Substitutions in a nanobody directed at an archaeal nucleotidyl transferase domain

The target was a polymerase nucleotidyl transferase domain-containing protein from a Methanophagales archaeon, possibly a single domain of the full protein. Its site spanned strands, helices and loops, and mixed aromatic and aliphatic side chains with charged ones.

Target sequence: MPIYNELASIILKTEGVAKELQDSLSEIGVEAAFIYGSFASGKAGIDSDIDVFIIGEGNEDELIIKIREAERRLSREINYVLFTAKEFKRRERNKDPFVLNVLKEPKSMLVGDLSDLR

Starting nanobody sequence: QVQLQESGGGLVQPGGSLRLSCAASGRTDGRQFMSWFRQAPGKEREFVAVAMKSGGRAFYADSVQGRFTVSRDDAKNTVYLQMNSLKPEDTAVYYCAIAKIPTDTSPNPYWGQGTQVTVSA

Co-folded model of the target and the binder:
């Protein structure tokens, strides 16, 4: 694989990933969503997955369809977690190690605002 | 359905080391996170560690932080747990799980059969 094509692909995907996902997730009406992990920290490699944290009450089947469509357009796997607002607040209150760690790391907001979820 | 097979358990002296492995096969139905849990006799199953896919990101329970290292080999669909500086308190059946949320315990995870780890004083 040519190095030029790899560099161009990484730059284009990191710059456009948030917009593509924001558009897809906004149609569903989730309460909040953000990218975390290597894409949010700017350290994504050529094989890095996109990590998405989603808070909402919507139909997960519809979410899965949108996620799979985004994977095809971005040519990358998307790993997502889905919490209801109630479950997210409960895990934050109970100091769930996954939730606390994600909240302490860089995030790229796609939909909504975490402060609204308290 | 998904099948999870743990291996690598055994008897070890305090201060010793073990390496567990868990291979996944079959369809995971959207479950992307492979985790280790453990259950000591008379206690509830507790979270130990999870490896995120690709890039080596990991999260640990406080009780094992700094002593255990979790990793994944995505080509083999296998998660590993390197356990160092083992203590009698680490004695438990260790379970591999695959879930939609890394720290979830029920009802969503699929579980392996478990592998016994015994640290005898």
């Amino acid at each position: 694989m040519p190095i030029y094509n790899e560099l161009a692909s990484i730059i284009l995907k990191t710059e456009g990933v948030a917009k593509e996902l924001q558009d897809s997730l906004s149609e569903i009406g989730v309460e909040a969503a953000f990218i975390y992990g290597s894409f949010a920290s700017g350290k994504a490699g050529i094989d890095s997955d996109i990590d998405v944290f989603i808070i909402g009450e919507g139909n997960e089947d519809e979410l899965i369809i949108k996620i799979r469509e985004a994977e095809r357009r971005l040519s990358r796997e998307i790993n997502y977690v889905l919490f209801t607002a109630k479950e997210f607040k409960r895990r934050e209150r109970n100091k769930d190690p996954f939730v606390l760690n994600v909240l302490k790391e860089p995030k790229s907001m796609l939909v909504g605002d975490l402060s609204d979820l308290r | 359905q998904v099948q999870l097979q743990e291996s690598g358990g055994g008897l070890v002296q305090p201060g010793g080391s073990l390496r567990l492995s868990c291979a996944a096969s079959g369809r995971t139905d959207g479950r992307q996170f492979m985790s280790w849990f453990r259950q000591a006799p008379g206690k509830e199953r507790e979270f130990v560690a999870v490896a995120m896919k690709s890039g080596g990101r990991a999260f640990y329970a406080d009780s094992v932080q700094g002593r255990f290292t979790v990793s994944r080999d995505d080509a083999k669909n296998t998660v590993y747990l390197q356990m160092n500086s083992l203590k009698p308190e680490d004695t438990a059946v260790y379970y591999c799980a695959i879930a939609k949320i890394p720290t979830d315990t029920s009802p969503n995870p699929y579980w392996g059969q478990g592998t016994q780890v015994t640290v005898s004083a």

All structures and outcomes described here were computed, and none was measured experimentally. Residues are numbered sequentially along each chain, without an antibody numbering scheme. Each step made one substitution in the nanobody and was compared with the current lead, the best design up to that point.

Step 1. The substitution was K to L at position 53, in CDR2, where the lysine formed a salt bridge with target E77. Predicted binding was essentially unchanged, and the starting design remained the current lead. Leucine lay against target N79 instead, so nonpolar contact may have offset the lost charge pair.

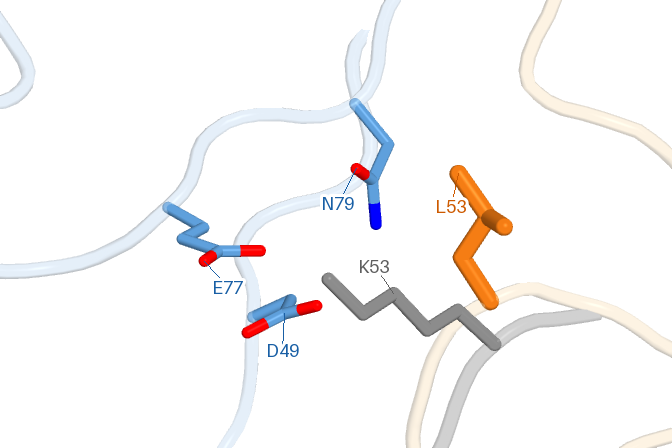
K to L at position 53 near target D49, E77 and N79, with the old side chain gray, the new one orange and target residues blue. Only one of the repeated predictions is pictured each time, with dashes for its possible hydrogen bonds; some don't hold up in repeat predictions, and the text doesn't count them.

Step 2. Also in CDR2, F to S at position 59 removed a ring that rested on target F98 and N101. The variant was predicted to bind more weakly and was not kept. It could not be placed reliably on the target; serine was probably too small to cover this helical surface.

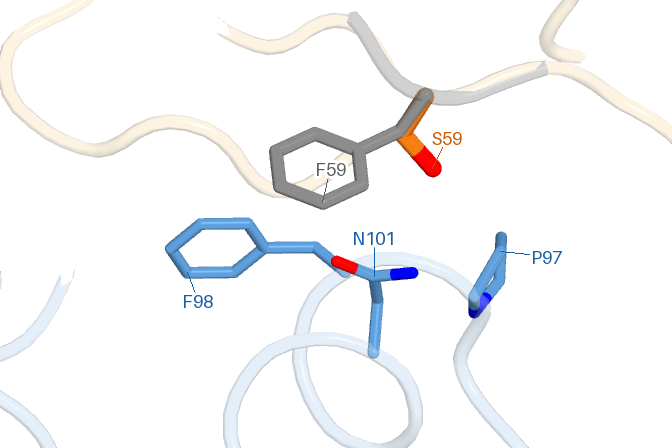
F to S at position 59, overlaid on the earlier pose, with target P97, F98 and N101.

Step 3. In CDR1, F to W at position 33 enlarged a ring that contacted target V81. The predicted effect was neutral, and the current lead stood. The variant's binding geometry was uncertain, so this was only tentative evidence that a larger aromatic fitted.

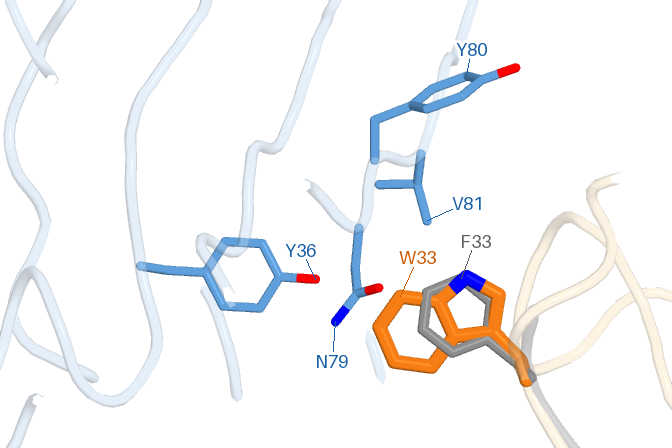
F to W at position 33, with target Y36, N79, Y80 and V81.

Step 4. Next came Q to Y at position 32, a CDR1 residue lying against target N79. Predicted binding was stronger, and this variant became the current lead. The tyrosine made no persistent target contact, but the nanobody shifted and its R31 came to rest on target Y80. The benefit was therefore probably indirect, arising from how the loop sat.

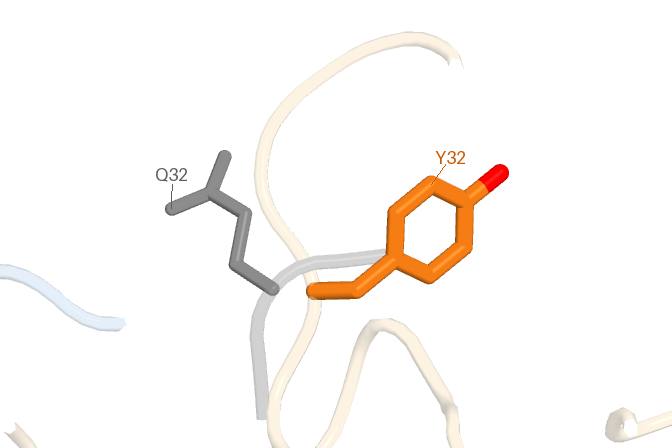
Q to Y at position 32, with the old binder overlaid on the new pose and no target residue close enough to draw.

Step 5. F to Y at position 59 added a hydroxyl to the CDR2 ring, which by then touched target F98, N101 and V102. The predicted effect was positive, and the substitution was carried forward. Tyrosine kept those contacts, reached target Y36 and E105, and hydrogen-bonded to E105, while nanobody R57 gained contact with target G37. The hydroxyl apparently supplied a partner for the acid without sacrificing aromatic packing.

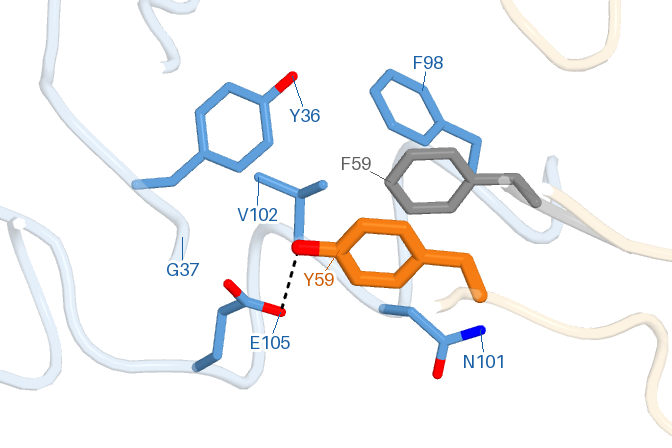
F to Y at position 59, with target Y36, F98, N101, V102 and E105.

Step 6. In CDR3, P to F at position 102 replaced a proline that sat against target F98. Predicted binding was much weaker, and the variant was dropped. No dependable model of the complex emerged. Phenylalanine may have been too bulky, or the loop may have needed proline's backbone constraint.

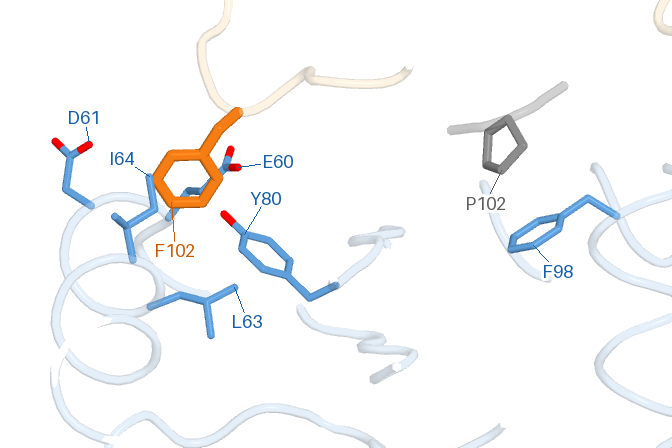
P to F at position 102, overlaid on the earlier pose, with target E60, I64, Y80 and F98.

Step 7. D to E at position 29 lengthened a CDR1 acid that only grazed target R68. This design was predicted to bind more weakly and was set aside. Glutamate found no stable partner, and nanobody M52 lost target Y36, although nanobody P102 gained contact with target V81 and a backbone hydrogen bond to target R91. These scattered changes did not clearly explain the result.

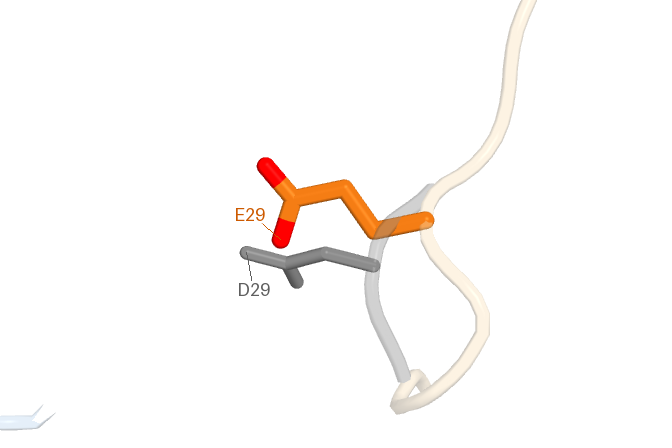
D to E at position 29, with the old binder overlaid on the new pose and no target residue close enough to draw.

Step 8. T to N at position 103 altered a CDR3 residue that hydrogen-bonded to target R91 and D96 and nestled against D96 and F98. The predicted effect was negative, leaving the current lead in place. Asparagine only brushed these residues and target P97. The pose moved, and the losses included the salt bridge from nanobody D104 to target R91. Threonine's short, branched shape probably positioned its hydroxyl in a way that an amide could not reproduce.

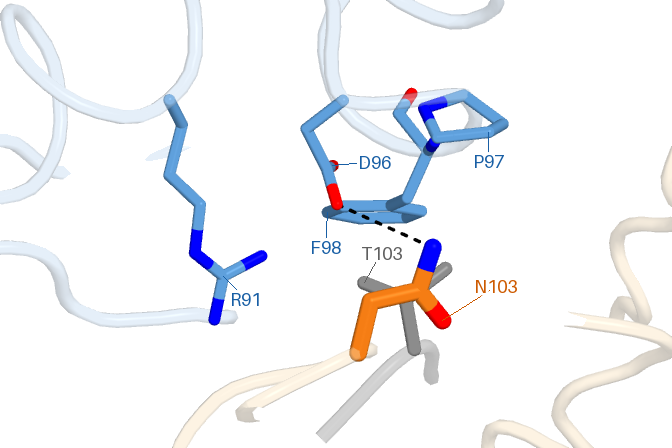
T to N at position 103, with target R91, D96, P97 and F98.

Step 9. F to P at position 33 removed the CDR1 ring, which now lay on target Y80 and V81. The variant was predicted to bind far more weakly and was discarded. Proline made no lasting contact and the nanobody shifted, so that its R31 left target Y80 and approached the like-charged target R68. An aromatic side chain here probably helped seat CDR1 on the strand, and proline may also have distorted the backbone.

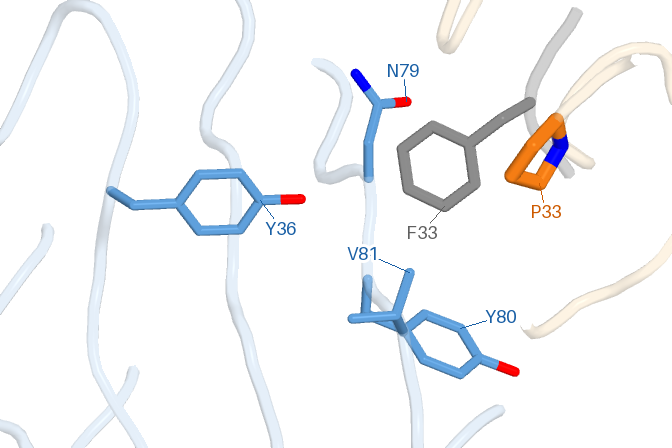
F to P at position 33, with target Y36, N79, Y80 and V81.

Step 10. R to W at position 31 replaced a CDR1 arginine that formed a salt bridge with target E60 and both hydrogen-bonded to and lay along target Y80. The predicted effect was strongly negative, so arginine stayed. The variant's position on the target was unresolved. Tryptophan offered surface for packing but no charge to pair with E60, a likely cause of the loss.

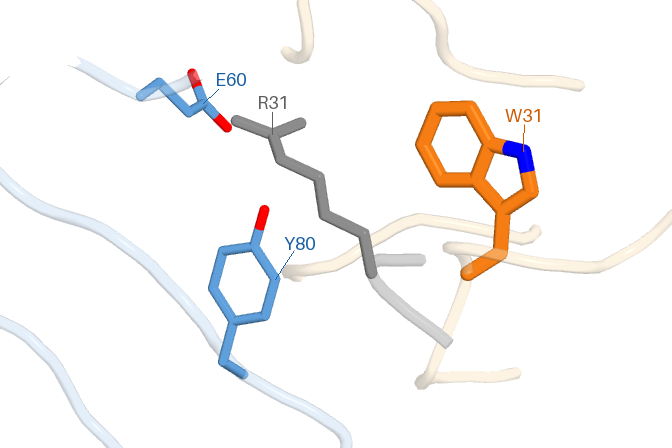
R to W at position 31, overlaid on the earlier pose, with target E60 and Y80.

Step 11. P to W at position 102 again changed the CDR3 residue touching target F98. Predicted binding was far weaker, and the current lead was retained. As with phenylalanine, no trustworthy arrangement was found, consistent with a need for a compact residue or a constrained backbone.

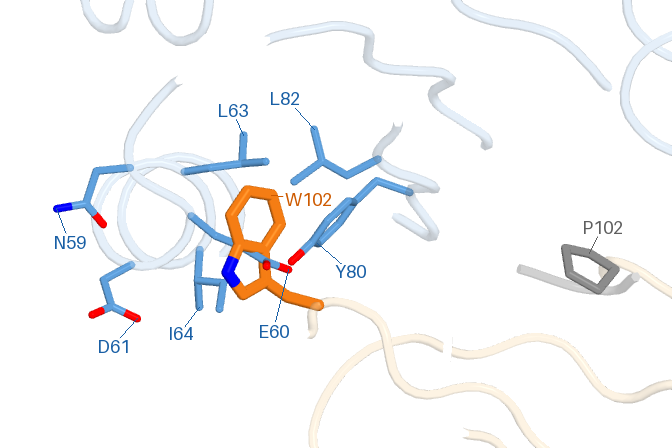
P to W at position 102, overlaid on the earlier pose, with target E60, I64, Y80 and L82.

Step 12. T to R at position 103 exchanged the hydroxyl bonded to target R91 and D96 for a long, positive side chain. The design was predicted to bind much more weakly and was not adopted. Its placement was unreliable. Like asparagine, arginine probably could not match threonine's close fit, and it may also have been repelled by R91.

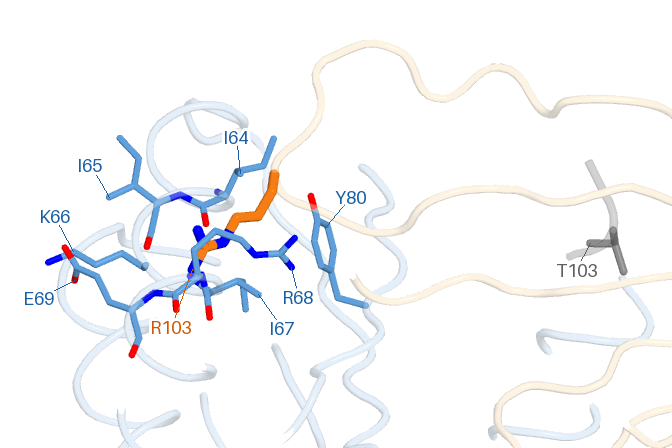
T to R at position 103, overlaid on the earlier pose, with target I64, R68, E69 and Y80.

Step 13. R to L at position 31 put an aliphatic side chain in place of the arginine engaging target E60 and Y80. Predicted binding was much weaker, and the substitution was not kept. The model gave no well-defined complex. Leucine could form neither the salt bridge nor the hydrogen bond, suggesting that nonpolar contact alone was insufficient.

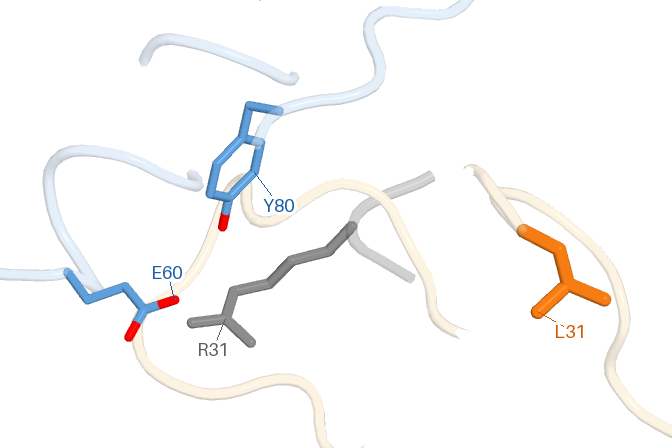
R to L at position 31, overlaid on the earlier pose, with target E60 and Y80.

Step 14. In CDR3, D to G at position 104 removed the acid paired with target R91. The predicted effect was negative, and aspartate was retained. Glycine made only marginal contact with R91, and nanobody M52 and Y59 both lost target Y36. Loss of the salt bridge, perhaps with added loop flexibility, was the likely cause.

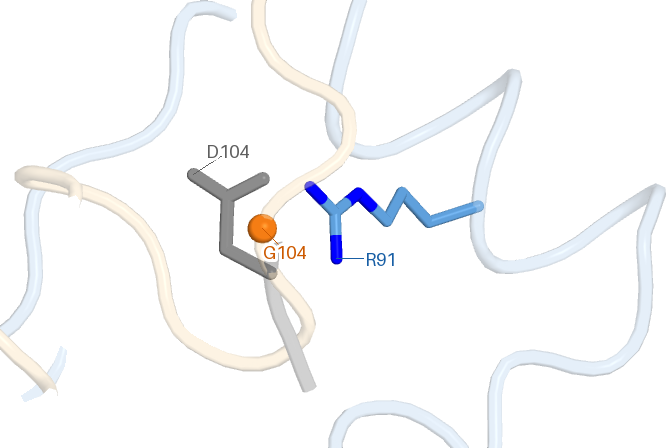
D to G at position 104, with target R91.

Step 15. K to N at position 53 shortened the CDR2 residue that then touched target D49 and paired with target E77. This variant was predicted to bind more weakly and went no further. Asparagine contacted and hydrogen-bonded to target N79, while nanobody M52 and Y59 lost target Y36. Leucine had been tolerated in the starting design, so charge alone seemed an incomplete explanation; asparagine may have lacked the nonpolar surface that lysine and leucine shared.

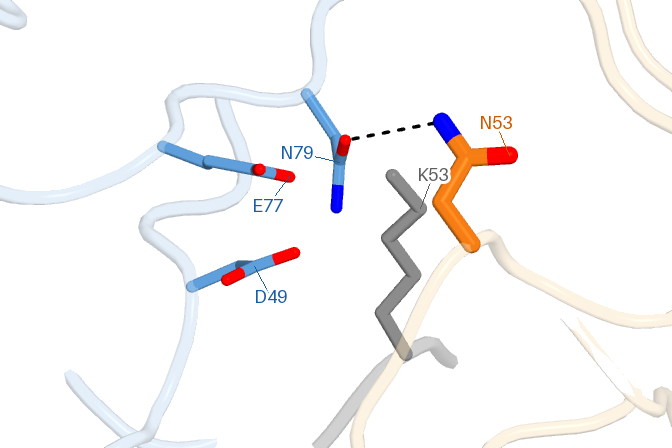
K to N at position 53, with target D49, E77 and N79.

Step 16. R to Y at position 31 introduced a phenol where arginine had engaged target E60 and Y80. The predicted effect was strongly negative, and the current lead was unchanged. No convincing binding mode was obtained. Tyrosine could donate a hydrogen bond but, like tryptophan and leucine, was uncharged, which pointed to the importance of the E60 salt bridge.

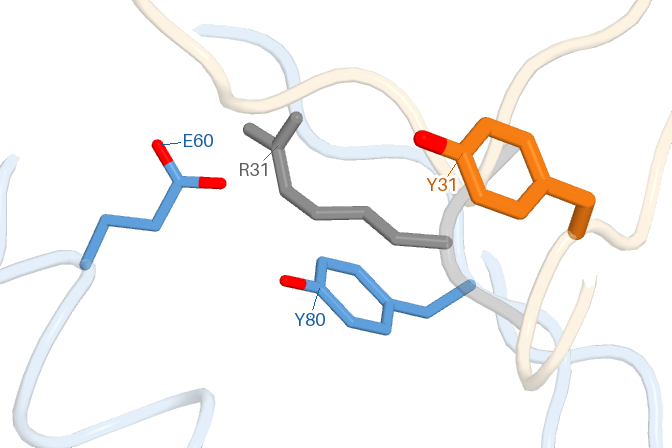
R to Y at position 31, overlaid on the earlier pose, with target E60 and Y80.

Step 17. P to N at position 109 changed a CDR3 residue that had no consistent contact with the target. The variant was predicted to bind much more tightly and became the current lead. Asparagine also stayed clear of the target, and nanobody K53 lost its contact with target D49. The contacts did not explain the gain, though removing proline may have let CDR3 adopt a more suitable shape.

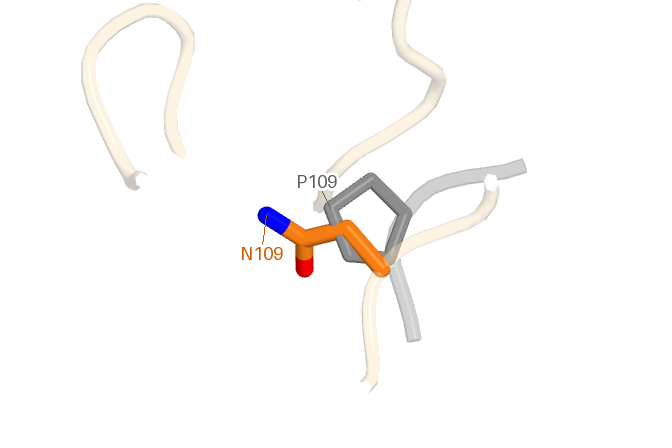
P to N at position 109, with no target residue close enough to draw.

Step 18. P to F at position 102 was repeated in the new current lead, whose proline still met target F98. Predicted binding was again far weaker, and proline was kept. The complex could not be modelled with confidence, suggesting that the change at position 109 had not relaxed the requirements here.

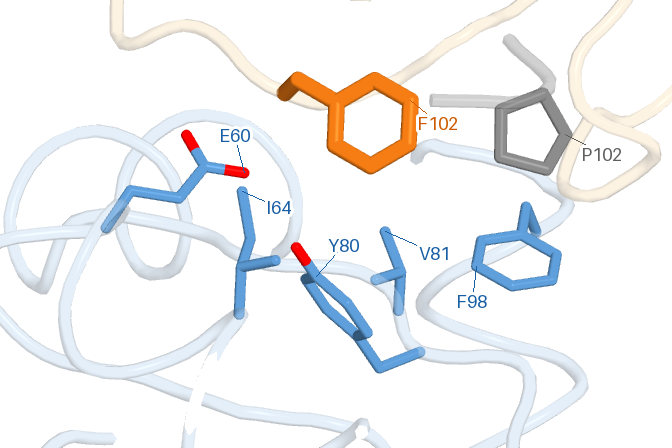
P to F at position 102, overlaid on the earlier pose, with target E60, Y80, V81 and F98.

Step 19. Y to K at position 59 replaced the CDR2 ring that contacted target Y36, F98, N101 and V102 and hydrogen-bonded to target E105. The design was predicted to bind far more weakly and was not carried forward. Its pose was indeterminate. Lysine could in principle have paired with E105, but, like serine, it lacked the ring that this patch appeared to need.

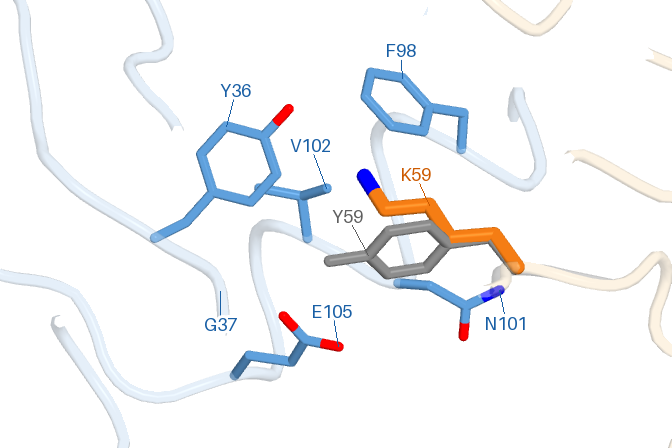
Y to K at position 59, overlaid on the earlier pose, with target Y36, F98, N101, V102 and E105.

The best design overall came from step 17 and combined Q to Y at position 32, F to Y at position 59 and P to N at position 109. It was predicted to bind much more tightly than the starting nanobody, and its interface was modelled with confidence.

Final nanobody sequence: QVQLQESGGGLVQPGGSLRLSCAASGRTDGRYFMSWFRQAPGKEREFVAVAMKSGGRAYYADSVQGRFTVSRDDAKNTVYLQMNSLKPEDTAVYYCAIAKIPTDTSPNNYWGQGTQVTVSA

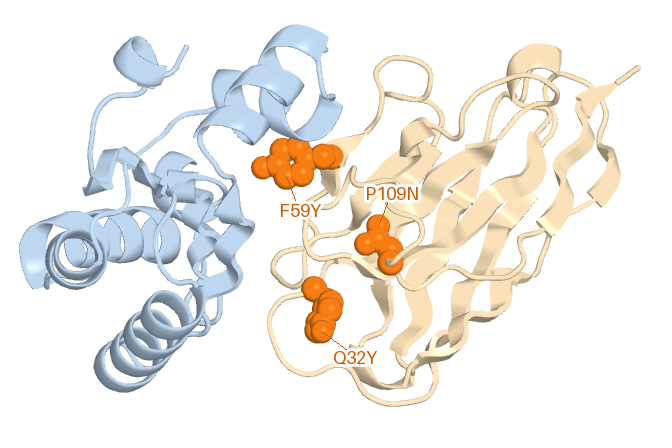
The whole final complex, with the target pale blue, the nanobody pale orange and side chains that differ from the start as orange spheres.

The predictions favored aromatic packing supported by well-placed polar groups. In CDR1, they favored arginine at position 31 for target E60 and Y80, and an aromatic at position 33 for target V81. In CDR2, tyrosine at position 59 covered the patch around target F98 and bonded to E105, while position 53 accepted lysine or leucine. In CDR3, the preferred residues were proline at 102 against target F98, threonine at 103 for target R91 and D96, and aspartate at 104 for R91. Tyrosine at 32 and asparagine at 109 helped without steadily touching the target. Nanobody F47, S54, R57 and I101 also contacted it but were never varied.

The predictions disfavored uncharged replacements at 31, loss of the ring at 33 or 59, large aromatics at 102 and longer side chains at 103, as well as glutamate at 29, asparagine at 53 and glycine at 104.